Changing a minibinder against an archaeal DtxR-type protein

The target is an HTH dtxR-type domain-containing protein from a Candidatus Bathyarchaeota archaeon.

Target sequence, possibly one domain of the protein: MNVEPRITMNEGKYLKLIYRKQHEESSRVRTTIIAKSVRVRPATVTEMLQKLAEKGLLKYRRYHGVRLTERGVAEARKLLRKHRLLEILFVRSLNYNVQKACDEASKLDHYASEDLVNTICRNYGHPETCPCNKTIFHGERCR

The site is mostly helical. Target L89, F90, L94, L108, L116 and I120 offer a hydrophobic surface, accompanied by the tyrosines Y96, Y111 and Y124, polar residues such as S93, S113 and T119, and the charged E104, K107 and D115.

Starting binder, 64 residues: EEQEEVLERIAAVHLARMQRAKEAGDEEALRRRVRARELLRELLEHFPYEGIEEFDRRVREILQ

In silico complex, binder last:
């Protein structure tokens, strides 16, 4: 693969949401659940799912829901690492509750560089779980 | 925009926590927040936060 697809902020929201439902909650993910979470109409969700499928990040079947491909899982994990390390920063340094930390991290995580995220990781001793008790995935250059 | 509002809240919350620690005479809490300031400043600079010079000024005022 010589070219990787660029992932927009909005696409990242879908990948993180689907990953959480499928891999951490073991739930089937349908357009109505996604639409409620992202606060858009089901038709908008369907359009986004088709775009993500065309990029090879998920497989979408209208009666079976959504499933991330291996590539989609890898992308979701990178974004979730950024998200969850920002949550650590917000809870431990700003005393945010978990919900506020999650909400604020969602607004910044897509734009956070790996360098910034790795600095946060080192500062807190390479935490293995976030304040929400979910995994903080390993960063390859985080020592 | 929404990101700038988030960054403004981060800066304001951190300054308020530093100020409270100083007013309470809690040297350990103040020390922890001074250490966290470096990391928070990297975050604020990264995006960047338009008010970072004012943030720096207010940190200096608290620490004197």
């Amino acid at each position: 693969m010589n070219v990787e697809p660029r992932i927009t902020m909005n696409e990242g929201k879908y990948l993180k949401l689907i990953y959480r439902k499928q891999h951490e909650e073991s739930s089937r993910v349908r357009t109505t659940i996604i639409a409620k979470s992202v606060r858009v109409r089901p038709a908008t969700v369907t359009e986004m799912l088709q775009k993500l499928a065309e990029k090879g990040l998920l497989k979408y079947r209208r009666y079976h829901g959504v499933r991330l491909t291996e590539r989609g899982v890898a992308e979701a994990r990178k974004l979730l690492r950024k998200h969850r390390l920002l949550e650590i920063l917000f809870v431990r340094s700003l005393n945010y509750n978990v919900q506020k930390a999650c909400d604020e991290a969602s607004k910044l995580d897509h734009y956070a560089s790996e360098d910034l995220v790795n600095t946060i990781c080192r500062n807190y001793g390479h935490p293995e779980t976030c304040p929400c008790n979910k995994t903080i995935f390993h960063g390859e250059r985080c020592r | 925009e929404e990101q700038e509002e988030v960054l403004e809240r981060i800066a304001a919350v951190h300054l308020a926590r530093m100020q409270r620690a100083k007013e309470a005479g809690d040297e350990e809490a103040l020390r922890r927040r001074v250490r966290a300031r470096e990391l928070l400043r990297e975050l604020l600079e990264h995006f960047p936060y338009e008010g970072i010079e004012e943030f720096d000024r207010r940190v200096r005022e608290i620490l004197q």

Binder helix 1 lies against target F90, L94, Y96, E104, K107 and L108, while helix 2 contributes the binder side chains L39, L40, L43, H46 and F47. All changes are in the binder, and every residue numbered above 64 belongs to the target. Each mutant is made from, and compared with, the best design so far, called the incumbent. All structures and outcomes come from comparing computer predictions of the complex, and none is measured.

Mutant 1. What does R9H/F47V do to the starting design?

Result: The modelled interface deteriorates sharply, and the binder can no longer be placed reliably. In the incumbent, R9 forms a salt bridge with target E104, although it also sits near the like charge of K107. F47 rests against target L108 and Y111. Histidine is mostly neutral and valine is much smaller than phenylalanine, so either change could remove useful contact.

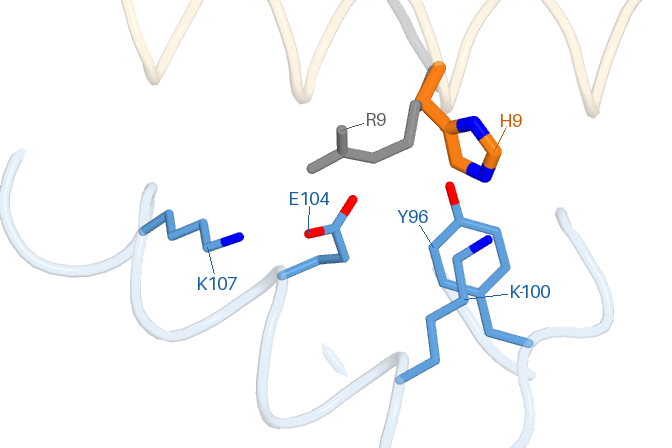
R9H overlaid on the earlier pose near target Y96, E104 and K107, with the old side chain gray, the new one orange and target residues blue. Only one of the repeated predictions is pictured each time, with dashes for its possible hydrogen bonds; the text counts only contacts that most of the models share.

Mutant 2. How does E42L/F47V fare?

Result: It is expected to be a much weaker binder, with no dependable placement. E42 only grazes target L116 and T119 in the incumbent. Suspicion therefore falls on losing the F47 ring again, though F47V is not tested alone.

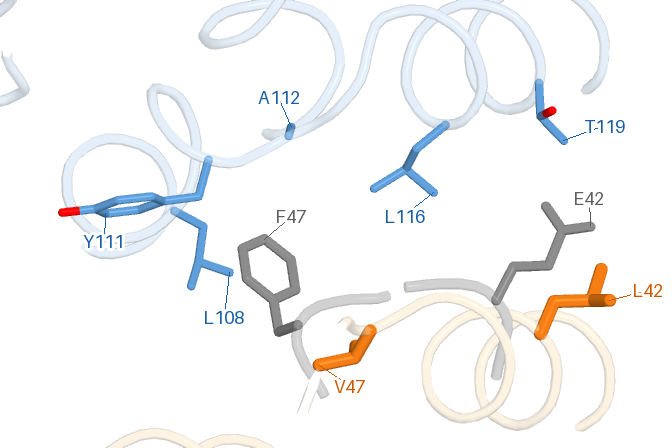
E42L/F47V overlaid on the earlier pose, with target L108, Y111, L116 and T119.

Mutant 3. What follows from A36E/L40F, both in helix 2?

Result: The modelled interface improves, and this mutant becomes the incumbent. A36 scarcely reaches target S93, whereas the longer E36 lies against it and forms a hydrogen bond. F40 keeps the leucine's contacts with target L89 and L94 and adds S93. Fuller coverage around this serine plausibly explains the gain, but the credit cannot be divided. Both changes are carried forward.

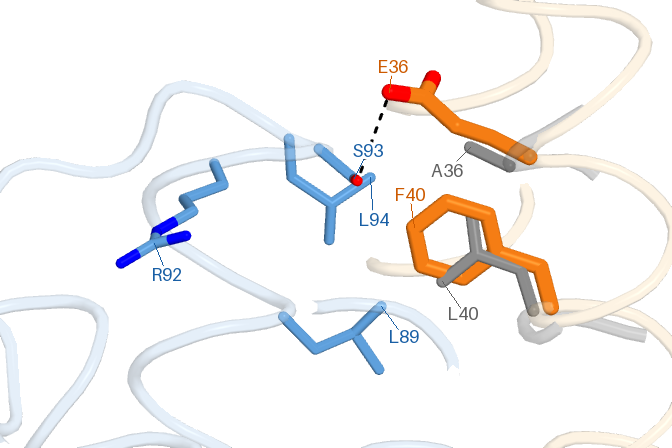
A36E/L40F beside target L89, R92, S93 and L94.

Mutant 4. How does Q3K/L43N compare?

Result: Predicted binding is far weaker, and the binder's position becomes uncertain. Beforehand, Q3 touches target L108 and L43 touches target L116. Asparagine puts a polar amide against a hydrophobic surface, where it probably lacks hydrogen-bond partners, while lysine adds positive charge in the region of target K107.

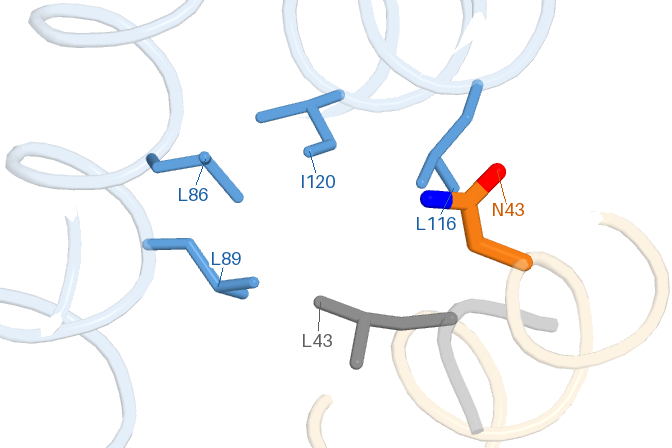
L43N overlaid on the earlier pose among target L86, L89, L116 and I120.

Mutant 5. What happens with F40E/F47V?

Result: The modelled interface deteriorates greatly, leaving no trustworthy arrangement. In the incumbent, F40 covers target L89, S93 and L94, and F47 covers L108, Y111 and A112. Both rings disappear here, and burying a glutamate beside leucines would likely add the cost of stripping water from its charge.

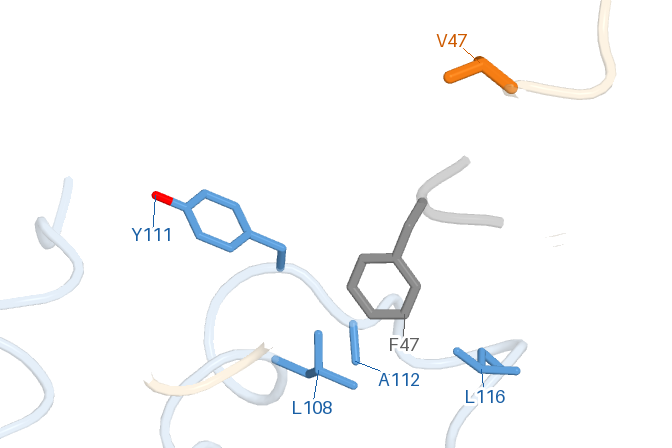
F47V overlaid on the earlier pose, facing target L108, Y111, A112 and L116.

Mutant 6. What is the effect of V13P/E42Q?

Result: A much weaker binder is expected, and its contacts cannot be read reliably. V13 sits against target L94 and Y96, and in this incumbent E42 hydrogen-bonds to target T119. Glutamine can still form hydrogen bonds, but proline lacks the backbone NH that a helix needs, so disruption of helix 1 seems the likelier cause.

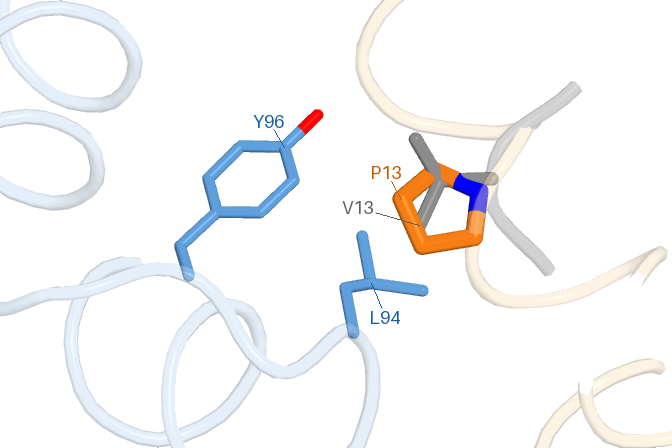
V13P next to target L94 and Y96.

Mutant 7. Where does I10F/E36Q leave the design?

Result: The modelled interface is far poorer, with no settled binding position. I10 meets target F90 and L94 in the incumbent, and a rigid aromatic ring may crowd that space. Glutamine also removes the charge from the side chain that bonds to target S93, so crowding is only one candidate.

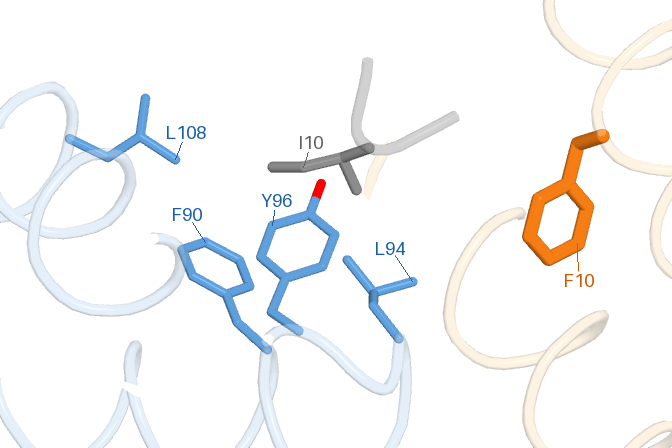
I10F overlaid on the earlier pose, with target F90, L94, Y96 and L108.

Mutant 8. What comes of V6L/F40Y?

Result: This mutant is expected to bind much more weakly, and it cannot be docked with confidence. V6 fits against target E104, K107 and L108, where leucine may need too much room. Tyrosine keeps the ring of F40 but adds a hydroxyl, which may be poorly accommodated near target L89 and L94.

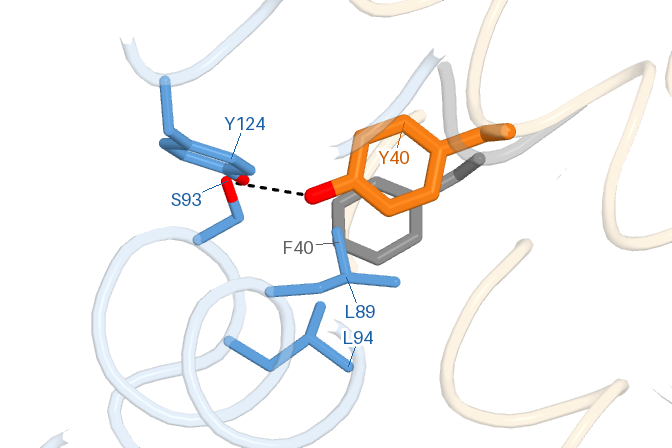
F40Y among target L89, S93, L94 and Y124.

Mutant 9. How does the design respond to F40L/L43I?

Result: The modelled interface deteriorates. Back as leucine, residue 40 keeps target L89 but loses S93 and L94, and the hydrogen bond from binder E36 to S93 also goes. I43 reaches target L89 and I120 as well as the L116 that leucine touches. The wider contact at position 43 apparently fails to offset the losses around position 40.

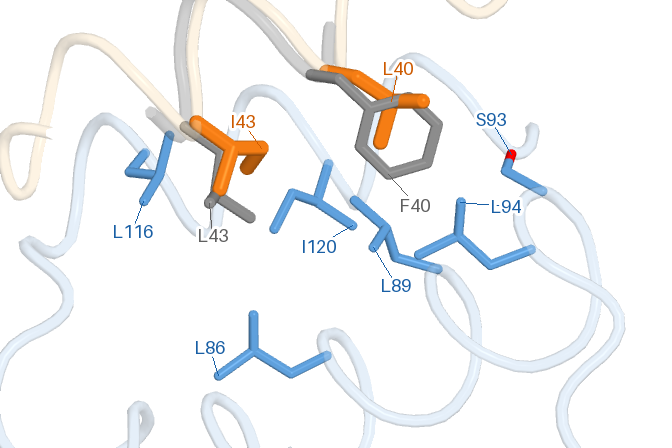
F40L/L43I with target L89, S93, L94, L116 and I120.

Mutant 10. What does L43Y/H46I do?

Result: Expected binding falls steeply, and no reliable complex emerges. In the incumbent, H46 hydrogen-bonds to the backbone of target Y111 and S113 while lying against A112, S113 and L116. An isoleucine side chain cannot make those bonds. Tyrosine may also be too bulky for the place L43 occupies beside target L116.

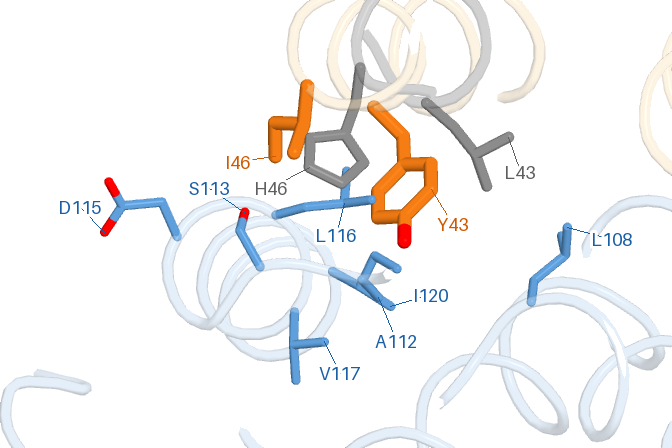
L43Y/H46I overlaid on the earlier pose near target A112, S113, L116 and I120.

Mutant 11. How does L39E/F40W turn out?

Result: The modelled interface deteriorates severely, and the binding position is unresolved. L39 normally nestles among target L89, T119, I120, N123 and Y124, a partly hydrophobic setting that probably suits a carboxylate poorly. Next door, tryptophan would have to fit a larger ring system against target L89 and L94.

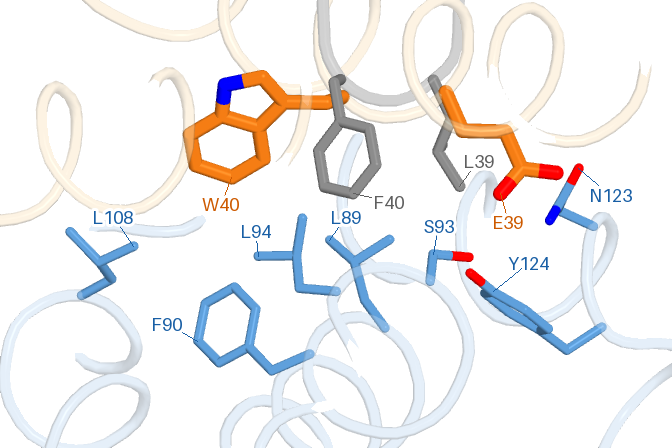
L39E/F40W overlaid on the earlier pose, with target L89, S93, L94, N123 and Y124.

Mutant 12. What about R17Q/E36R?

Result: It is expected to be a far weaker binder, without a credible placement. The incumbent holds target S93 from both helices: R17 bonds to its backbone while touching L94, and E36 also bonds to the serine. The shorter glutamine and the reversed charge at position 36 could each disturb this arrangement.

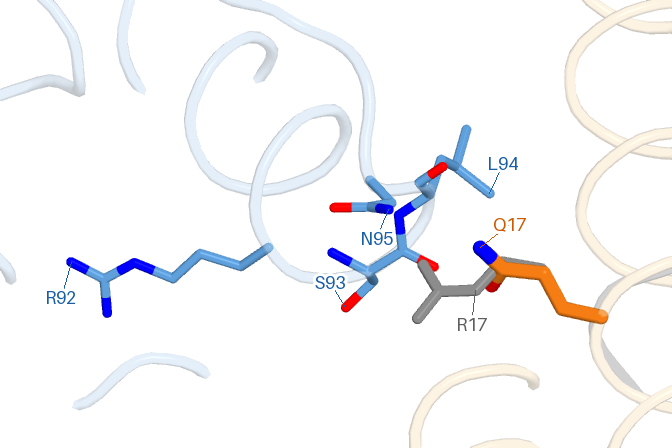
R17Q overlaid on the earlier pose beside target R92, S93, L94 and N95.

Mutant 13. What happens when the changes are E36N/F40Y?

Result: The modelled interface worsens greatly, and the new contacts are uncertain. Asparagine is shorter than glutamate and may fall short of target S93. F40Y again appears in a poor mutant, consistent with an unwelcome hydroxyl near target L89 and L94, although another change accompanies it each time.

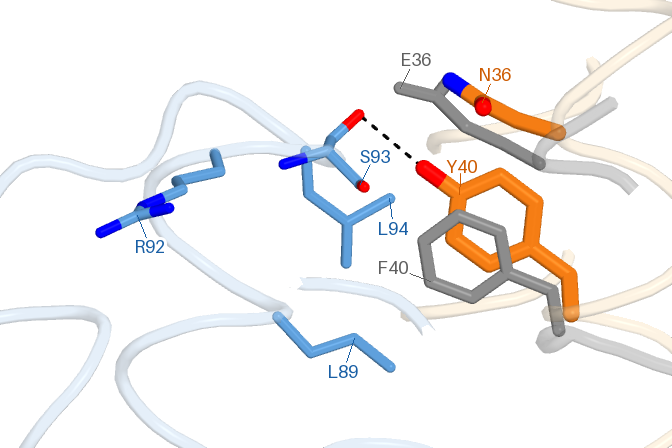
E36N/F40Y near target L89, R92, S93 and L94.

Mutant 14. How does I10V/E36H compare with the incumbent?

Result: A much weaker binder is predicted. Yet V10 still touches target F90 and L94, H36 keeps a hydrogen bond to S93, and binder R33 gains one to that serine's backbone. Residue 36 does lose its close packing with S93, but the contacts do not readily explain so large a drop.

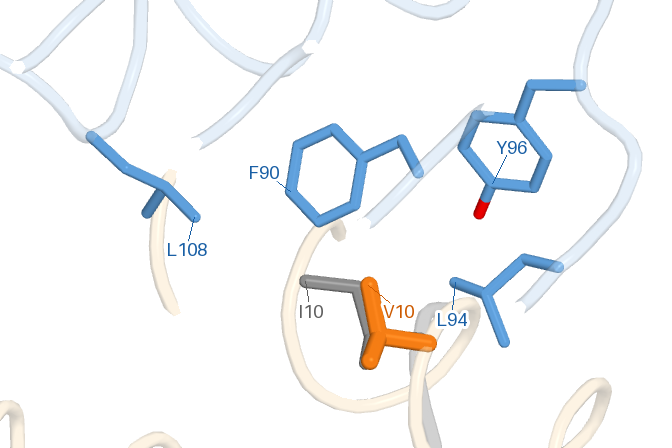
I10V facing target F90, L94, Y96 and L108.

Mutant 15. What is the outcome of E2Y/F47W?

Result: The modelled interface deteriorates markedly, with no clear position for the binder. E2 only brushes target K107 in the incumbent, whereas F47 is seated against L108, Y111 and A112. Tryptophan may be too large for that seat despite being aromatic, though an effect of the new tyrosine cannot be excluded.

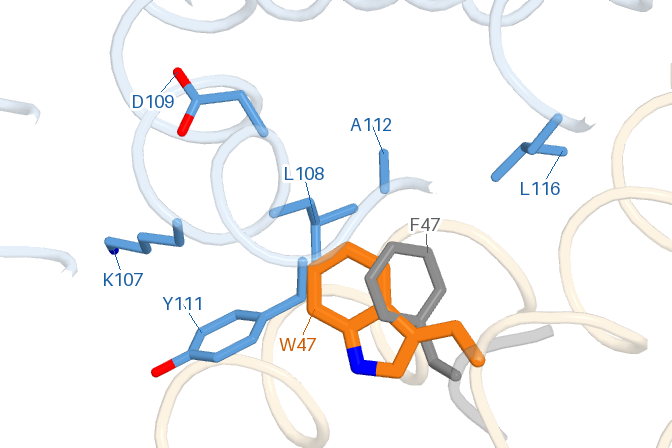
F47W overlaid on the earlier pose among target K107, L108, Y111 and A112.

Mutant 16. What follows from H46S/F47I?

Result: The mutant is expected to be a much weaker binder. S46 loses the histidine's hydrogen bonds to the target backbone and makes only glancing contact with Y111, S113 and L116. I47 keeps target L108 and Y111 but loses A112. Binder Q3 gains contact with Y111, which apparently cannot compensate for the looser fit of helix 2.

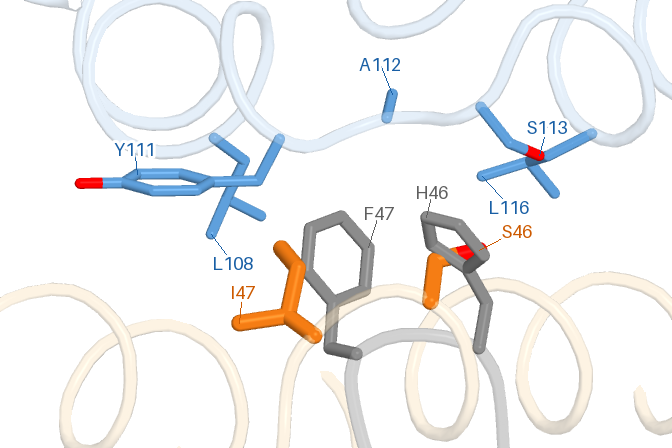
H46S/F47I with target L108, Y111, A112, S113 and L116.

Mutant 17. How does L39I/L43F fare?

Result: The modelled interface is much worse, and no arrangement is dependable. Both side chains stay hydrophobic, which suggests that shape matters. Isoleucine branches closer to the backbone and may fit less well among target L89, I120 and their neighbours, while phenylalanine may crowd target L116.

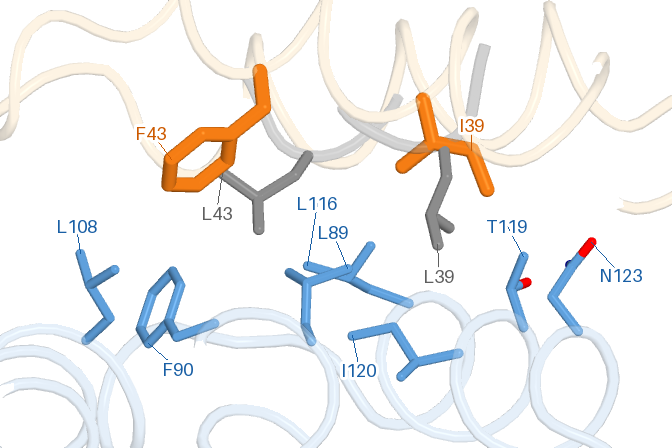
L39I/L43F overlaid on the earlier pose near target L89, L116, T119, I120 and N123.

Mutant 18. What does I10A/E42R do?

Result: It is expected to be a stronger binder and becomes the incumbent. R42 exchanges the glutamate's hydrogen bond to target T119 for a salt bridge with D115. A10 only skims target F90, L94 and Y96, giving up the isoleucine's packing. Elsewhere, binder Q3 gains target Y111 and L43 gains L89, while E36 loses its hydrogen bond to S93 and F40 loses L89 and S93. The charge pair is a plausible source of the gain, and the small alanine may let the helices resettle, but neither change is isolated.

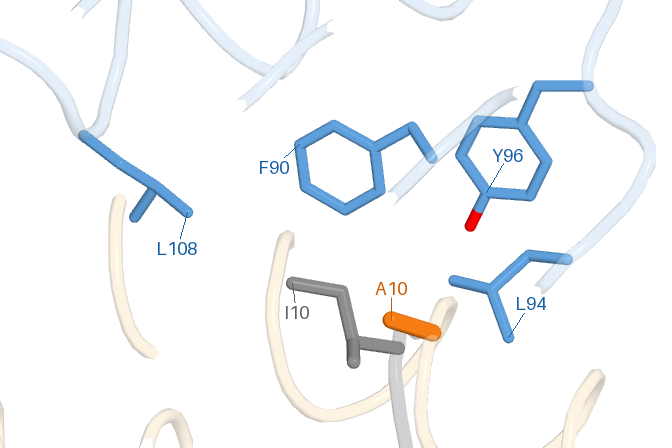
I10A beside target F90, L94, Y96 and L108.

The best design overall is this last incumbent, I10A/A36E/L40F/E42R relative to the start. Its interface is predicted with confidence, and it is expected to be a much stronger binder than the starting design.

Final sequence: EEQEEVLERAAAVHLARMQRAKEAGDEEALRRRVRERELFRRLLEHFPYEGIEEFDRRVREILQ

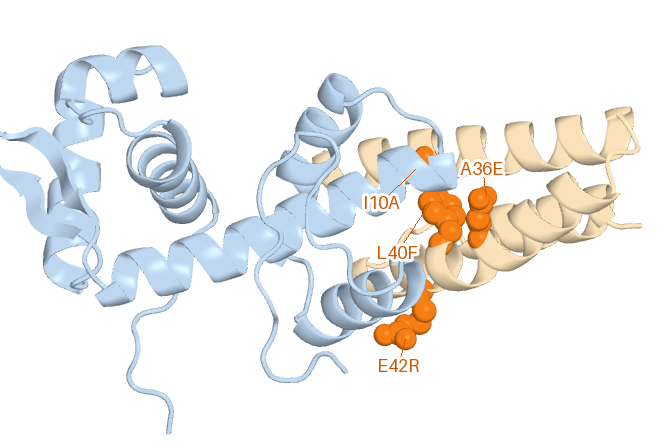
The whole final complex, with the target pale blue, the binder pale orange and the side chains that differ from the start as orange spheres.

What does this target want from a binder? Because the changes come in pairs, preferences at single positions are inferences. The predictions favor closely fitted hydrophobic side chains on helix 2: leucine at 39 among target L89, I120 and Y124, phenylalanine at 40 against L94, leucine at 43 against L89, and phenylalanine at 47 against L108 and Y111. Around these, they favor histidine at 46 to bond with target S113, glutamate at 36 beside S93, and arginine at 42 opposite D115.

On helix 1, the favored design keeps Q3, V6 and L7 against target L108, R9 paired with E104, V13 against L94 and Y96, and R17 bonded to the backbone of S93. Position 10 can be as small as alanine, at least alongside R42.

The predictions disfavor mutants that put charged or polar groups at positions 39, 40 or 43, place proline within helix 1, or replace H46 or F47. Extra bulk and seemingly conservative swaps also fare poorly in most pairings tried. They favor preserving the shape of the hydrophobic face while matching the target's polar and charged groups around it.